Editing a nanobody against a DUF317 protein

The target is a DUF317 domain-containing protein from Micromonosporaceae: MYDVIEFLIRTRGGHEWPAIHRGRMPHVLTPAGWDCVGVSGCGCDYRLRCGDTEVSFSGEPVGWEVSFEGPMPKDVATRLVIAVAAQIEQETNQSIEWIQIDS

The starting binder is a 117-residue nanobody: QVQLQESGGGLVQAGGSLRLSCAASGSNLSKYRVGWYRQAPGKQRELVAVIIGTLPFYADSVKGRFTISRDNAKNTVYLQMDSLRPEDTAVYYCNAYLGFRKEENYWGQGTQVTVSS

Modelled complex:
């Protein structure tokens, strides 16, 4: 059983998730150049499979919650989050920050 | 299945304090994000505070006056409400959720908070 590694992506200084149209989610939330594919039919807003790790995205009032379930190391997960945060910033034209959630 | 029970609501004068409790049964709250929402008559339910792991988040209207906390040994989340104002009058609801599994989203029955001027 893997520990779940989790992050929050939100607007800097704000208290909200940067809204992304449903049809845009695969483009914005899939990190370019990573070996990741979108998975349909999930119980979240968008999900990726990256090797043996599933990455789930959920738009919540506090921001995008990003959860990593699988063997991906924390440093790799952090780089993925940084890449996605940059893509969200580009898509929304908002200043974006990320926070690792302690368990 | 998580069952949530709020308590601690009541009538209080403006400037006063209340502590709301959200006790859970059926599962351990420690893995959930736990939040407090409120709904005044004729208005939409709005976020008041949420705790994710050890990180509290607050609506701007309550920052500095309300404190959310978690006691995992008692499987309970609290909302300490200080410096209460008449506009804080609402039914307060406890919510426990997992963002990556949206079917795991549970609500309590609510507790009334009334702040008199």

The site spans several target strands and their neighboring loops, mixing acidic residues (E6, D45, E60, E65) with nonpolar ones (L8, P61, V62, I99, I101). All three of the nanobody's binding loops, CDR1 to CDR3, touch it. Target residues are always labeled as such below, and numbering is sequential along each chain, with no antibody scheme.

Both the structures and the effect of each edit come from computation, not measurement. Each variant is built on and compared with the reference, the best design so far.

1. For the F57→K variant, predicted binding deteriorates sharply. In the reference, this CDR2 phenylalanine rests against target L8, R10 and V62, while the variant cannot be placed on the target with confidence. A flexible, charged lysine is probably a poor substitute for a broad ring on this largely nonpolar patch.

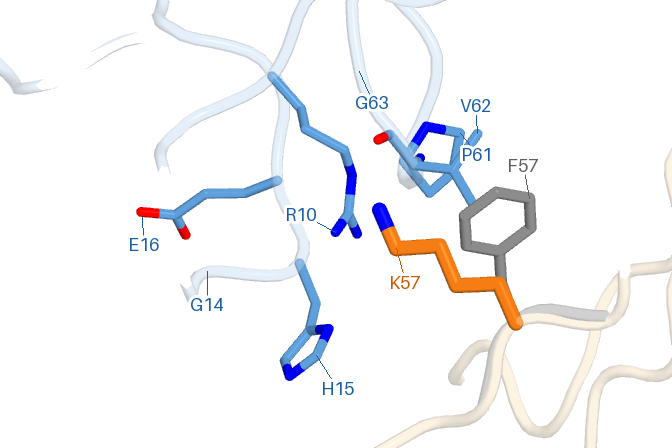
F57→K laid onto the earlier design's pose, with the old side chain in gray, the new one in orange and target residues, including R10, E16 and V62, in blue. Each close-up shows one of several predicted models, with close polar atoms joined by dashes; only those that persist from model to model count as bonds in the text.

2. All told, the G53→R + P56→T + K102→R variant is predicted to bind more strongly, and it becomes the reference. In CDR2, G53 only grazes target D102, whereas R53 forms a salt bridge with target E6, lies along target I101 to S103 and hydrogen-bonds to the backbone of target D102. Position 56 makes no lasting contact either way. In CDR3, R102 keeps lysine's salt bridges to target D45 and E60, leaves target C44 and adds a hydrogen bond to the backbone of target G59. Binder V50 also comes to touch target V62. Either arginine could be helping, but the edits' effects cannot be separated.

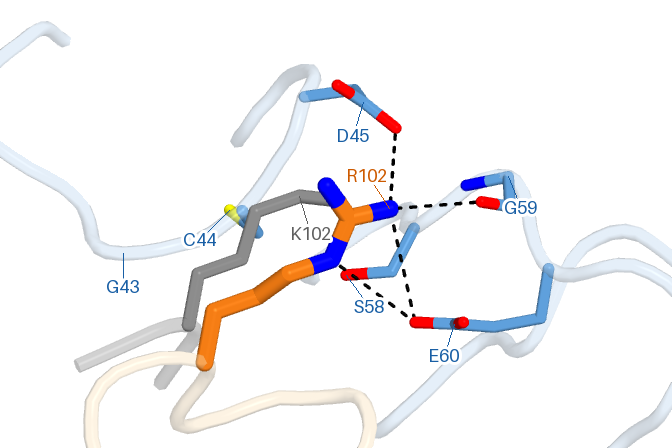
K102→R with target G43, D45, G59 and E60.

3. Carrying R101→Y, the binder forms a modeled interaction far weaker than the reference's. The CDR3 arginine pairs with target E69, and with tyrosine no reliable bound arrangement emerges. The cause could be the missing positive charge or the rigid ring, and need not be that particular salt bridge.

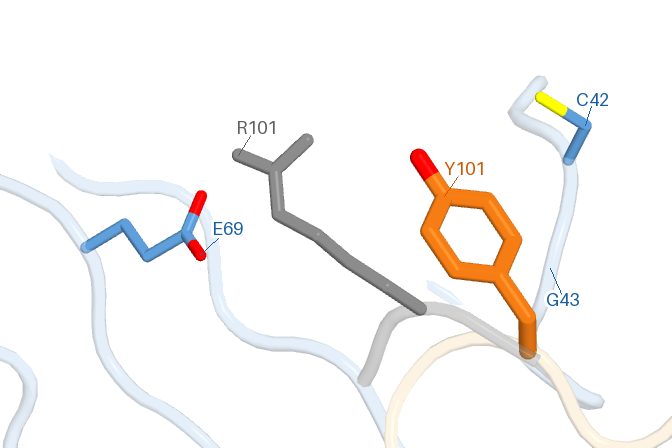
R101→Y with target C42, G43 and E69.

4. Let's talk about R33→L. It badly hurts predicted binding. From CDR1, R33 forms salt bridges with target E6 and E65, while the leucine variant finds no convincing position on the target. A nonpolar side chain presumably leaves those carboxylates without the counter-charge they need.

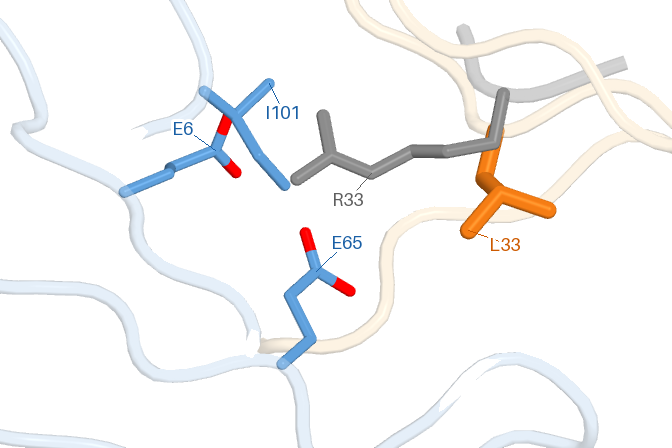
R33→L with target E6, E65 and I101.

5. Computed binding under I52→M is impaired. The CDR2 isoleucine sits against target I101, and methionine keeps that contact while also reaching target E65. The extra reach brings no net benefit, perhaps because a long, flexible chain fits less snugly than compact isoleucine.

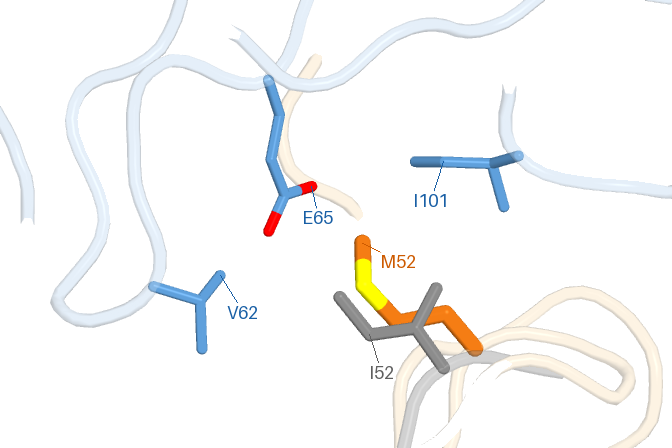
I52→M with target V62, E65 and I101.

6. For the R33→K variant, predicted binding persists about unchanged, and the reference keeps arginine. Lysine still pairs with target E6 and E65, although binder R102 loses its links to target D45 and G59. Set beside the leucine result, this suggests that positive charge is the main requirement at position 33.

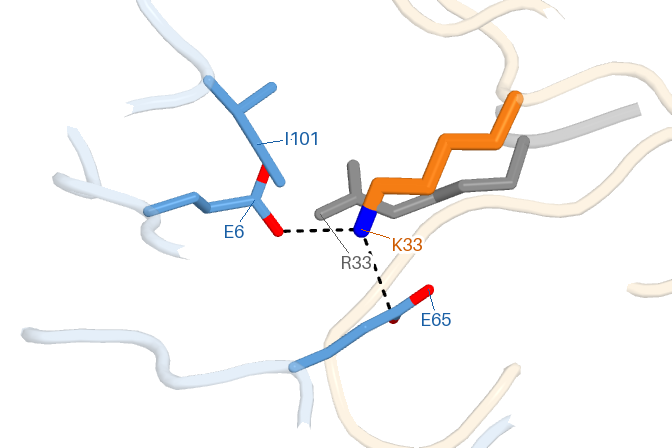
R33→K with target E6, E65 and I101.

7. Taken together, I52→L + F57→K + G99→L is expected to bind much more weakly. The original residues touch target I101, the patch around target L8 and, through the backbone, target S58, respectively. The variant has no dependable placement to inspect. F57→K is damaging alone in the starting design, but its share of this loss is unknown.

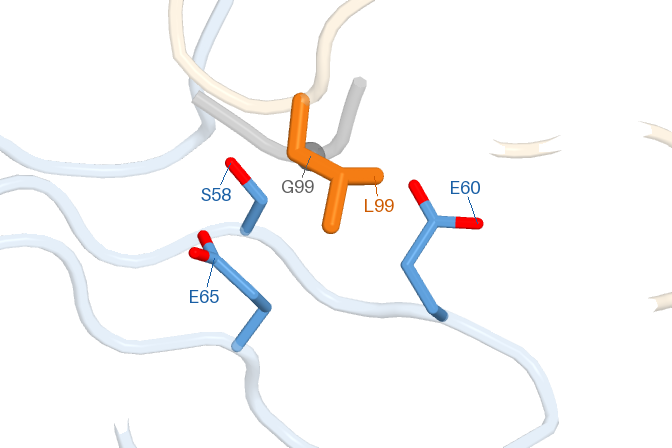
G99→L with target S58, E60 and E65.

8. With R102→T, the modeled interaction is weaker than the reference's. Arginine ties into target G43, D45, G59 and E60, whereas threonine merely brushes target G43. Binder G99 also loses its backbone hydrogen bond to target S58. This acidic corner appears to suit a long, positive side chain.

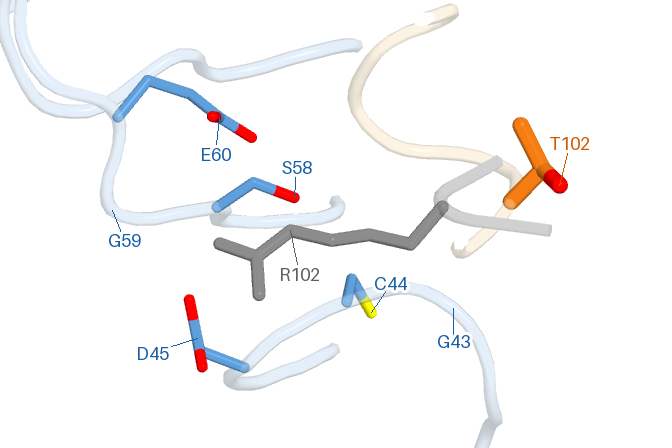
R102→T with target G43, D45, S58 and E60.

9. Consider R101→K. It leaves predicted binding about the same, so R101 stays. The salt bridge to target E69 disappears, and lysine finds no stable partner. That bridge therefore looks dispensable, and tyrosine's earlier penalty more likely reflects its shape or the loss of positive charge near an acidic surface.

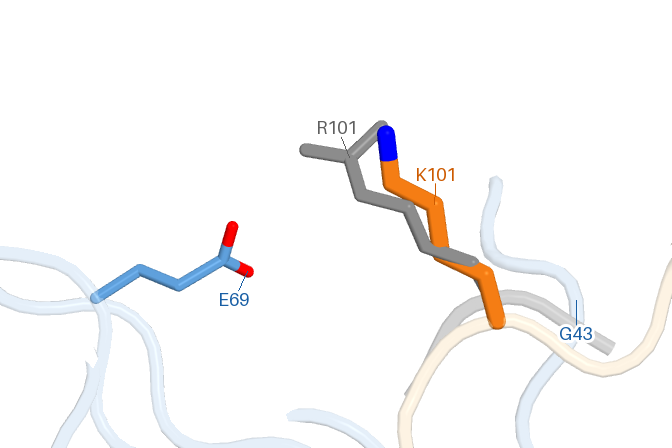
R101→K with target G43 and E69.

10. Computed binding under G99→A is improved, making this the new reference. Alanine keeps the backbone hydrogen bond to target S58 and adds packing against target E60 and E65. Next door, binder F100 gains target S56, F57 and S58, while both it and binder R101 let go of target E69. The added methyl may fill a small gap and steady CDR3 against the strands.

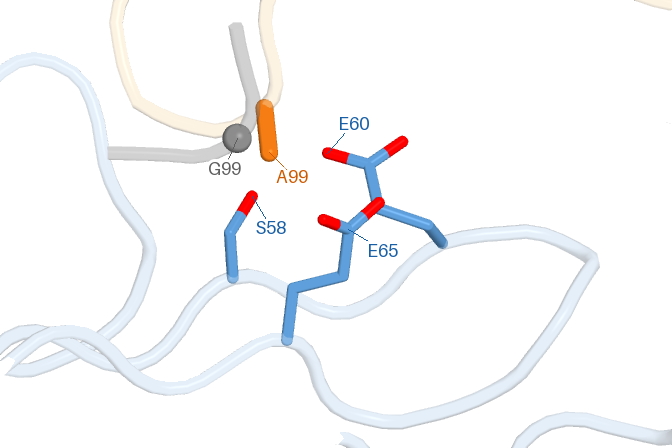
G99→A with target S58, E60 and E65.

11. For the I52→V + Y58→N + F100→V variant, predicted binding falls steeply. In the reference, I52 meets target I101, Y58 skims target H15, and F100 covers target S56 to S58 and E65 to S67. With all three shrunk, no trustworthy complex emerges. Lost packing is a reasonable explanation, though no single edit can be blamed.

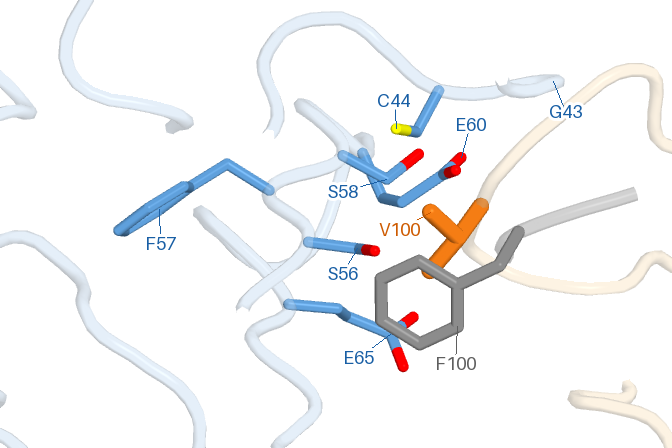
F100→V laid onto the earlier design's pose, with target S56, F57, S58 and E65.

12. Overall, the Y97→F variant is predicted to bind more weakly. Either ring at this CDR3 position leans on target E60, but only tyrosine hydrogen-bonds to target E65. Since the edit removes just the hydroxyl, that bond probably accounts for the difference.

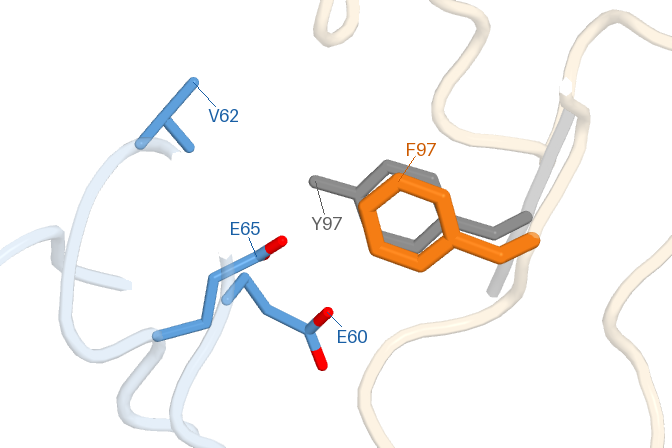
Y97→F with target E60, V62 and E65.

13. Carrying V50→M, the binder forms a stronger modeled interaction, and the edit joins the reference. From CDR2, valine reaches only target V62, while methionine spans target P61 and V62. Binder Y97 also picks up target P61, and binder F100 picks up target C44. The longer nonpolar chain seems to cover this hydrophobic loop more fully.

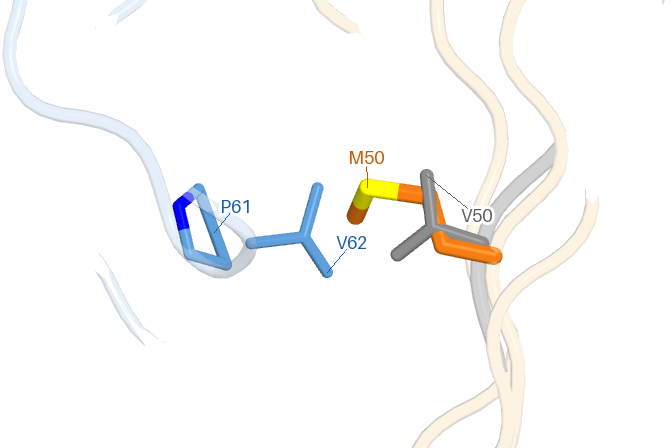
V50→M with target P61 and V62.

14. Let's look at A99→L. It hurts predicted binding. Leucine still touches target E60 and E65, but the backbone hydrogen bond to target S58 is gone. Binder F100 trades target F57, E65 and V66 for target G43. A space that accepts a methyl apparently cannot take leucine without displacing the loop.

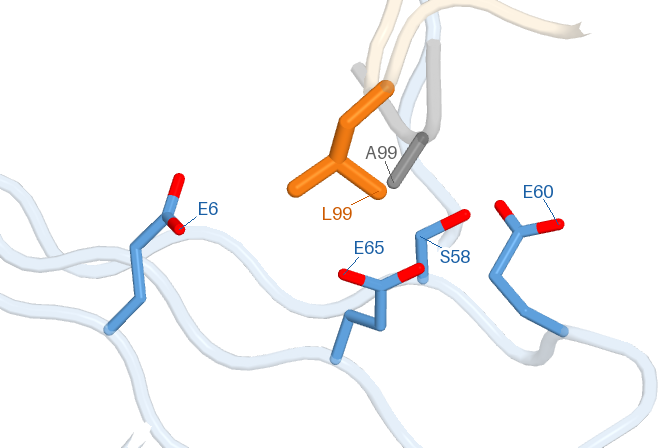
A99→L with target E6, S58, E60 and E65.

15. Computed binding under I52→L is severely impaired. The side chain switches from target I101 to target V62. Binder M50 and Y97 both lose target P61, and binder F100 loses target C44. Leucine and isoleucine are the same size, so the position of the branch likely matters, both here and for the surrounding packing.

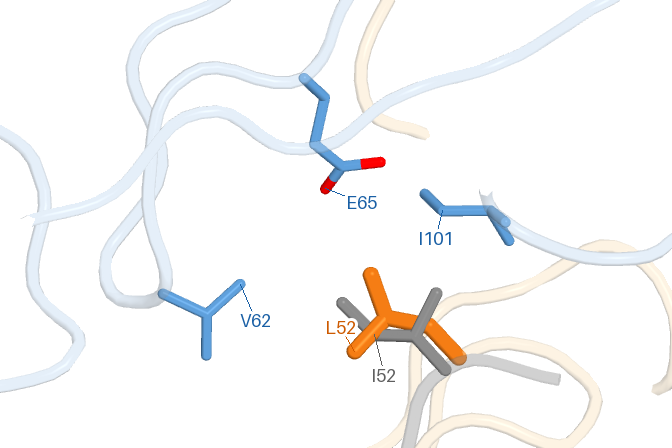
I52→L with target V62, E65 and I101.

16. For F57→K, now made on the current reference, predicted binding again deteriorates sharply. Lysine keeps target V62, forms a salt bridge with target E16 and hydrogen-bonds to the backbone of target P61. It gives up target L8 and R10, however, and binder Y97 and F100 lose some packing too. The new polar contacts do not appear to make up for the ring.

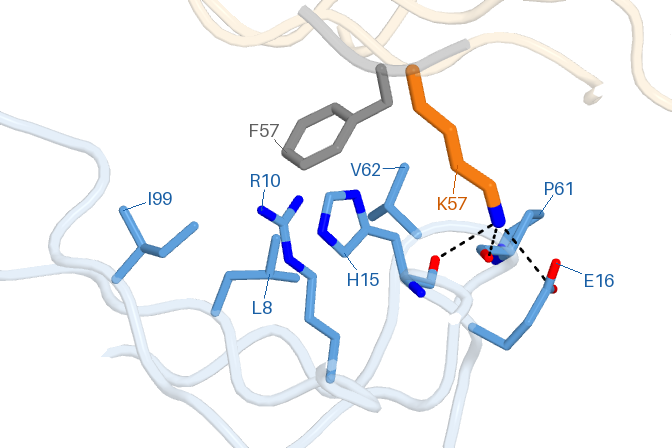
F57→K with target L8, R10, E16, P61 and V62.

17. All told, the L55→F variant is expected to bind far more weakly. Both CDR2 side chains lie against target I99 and I101, so the contact changes are elsewhere: binder M50 loses target P61, binder R53 loses target I101, and binder F57 loses target R10. The bulkier ring may push the rest of CDR2 out of place.

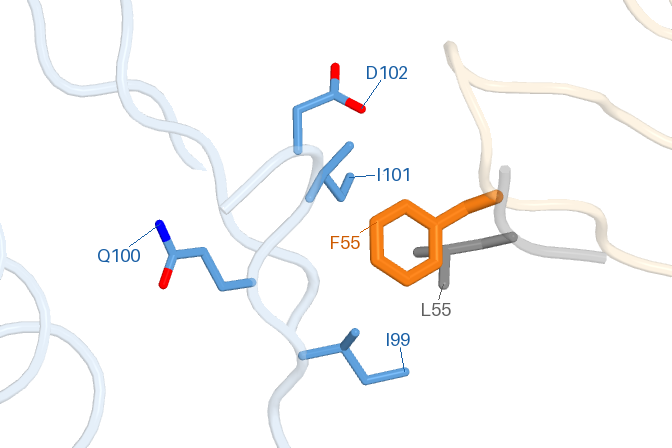
L55→F with target I99, Q100, I101 and D102.

The best design overall is variant 13, which carries V50→M + G53→R + P56→T + G99→A + K102→R. Its predicted binding is far better than that of the start, with moderate confidence in the modeled interface.

Its sequence is: QVQLQESGGGLVQAGGSLRLSCAASGSNLSKYRVGWYRQAPGKQRELVAMIIRTLTFYADSVKGRFTISRDNAKNTVYLQMDSLRPEDTAVYYCNAYLAFRREENYWGQGTQVTVSS

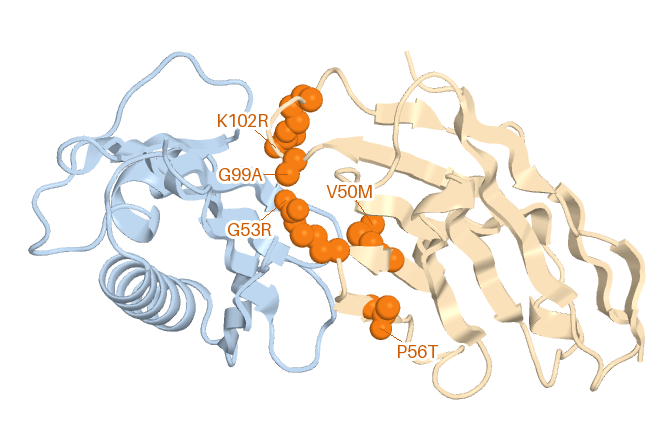
The whole final complex, with the target in pale blue, the binder in pale orange and the side chains that differ from the start as orange spheres.

What does this target want from a binder? The predictions favor positive side chains facing its acidic residues. That means arginine or lysine at binder position 33 for target E6 and E65, and a long basic residue at 102, where arginine ends up paired with target D45 and hydrogen-bonded to target S58. R53 also pairs with target E6, though its benefit is not tested alone. Position 101 accepts arginine or lysine.

Around those charges, the predictions favor closely fitted packing. In CDR2, M50 covers target P61 and V62, I52 meets target I101, L55 rests on target I99 and I101, and F57 lies over target L8, R10 and V62. In CDR3, Y97 offers its hydroxyl to target E65, a small alanine at 99 adds packing while keeping the backbone bond to target S58, and F100 spreads across the strands, though it too lacks a test of its own.

They disfavor the uncharged replacements tried at binder positions 33, 101 and 102, lysine at 57, removal of the hydroxyl at 97, and the added bulk of phenylalanine at 55 or leucine at 99. At position 52, even the conservative swaps to methionine and leucine weaken predicted binding, so shape seems to count as well as hydrophobicity.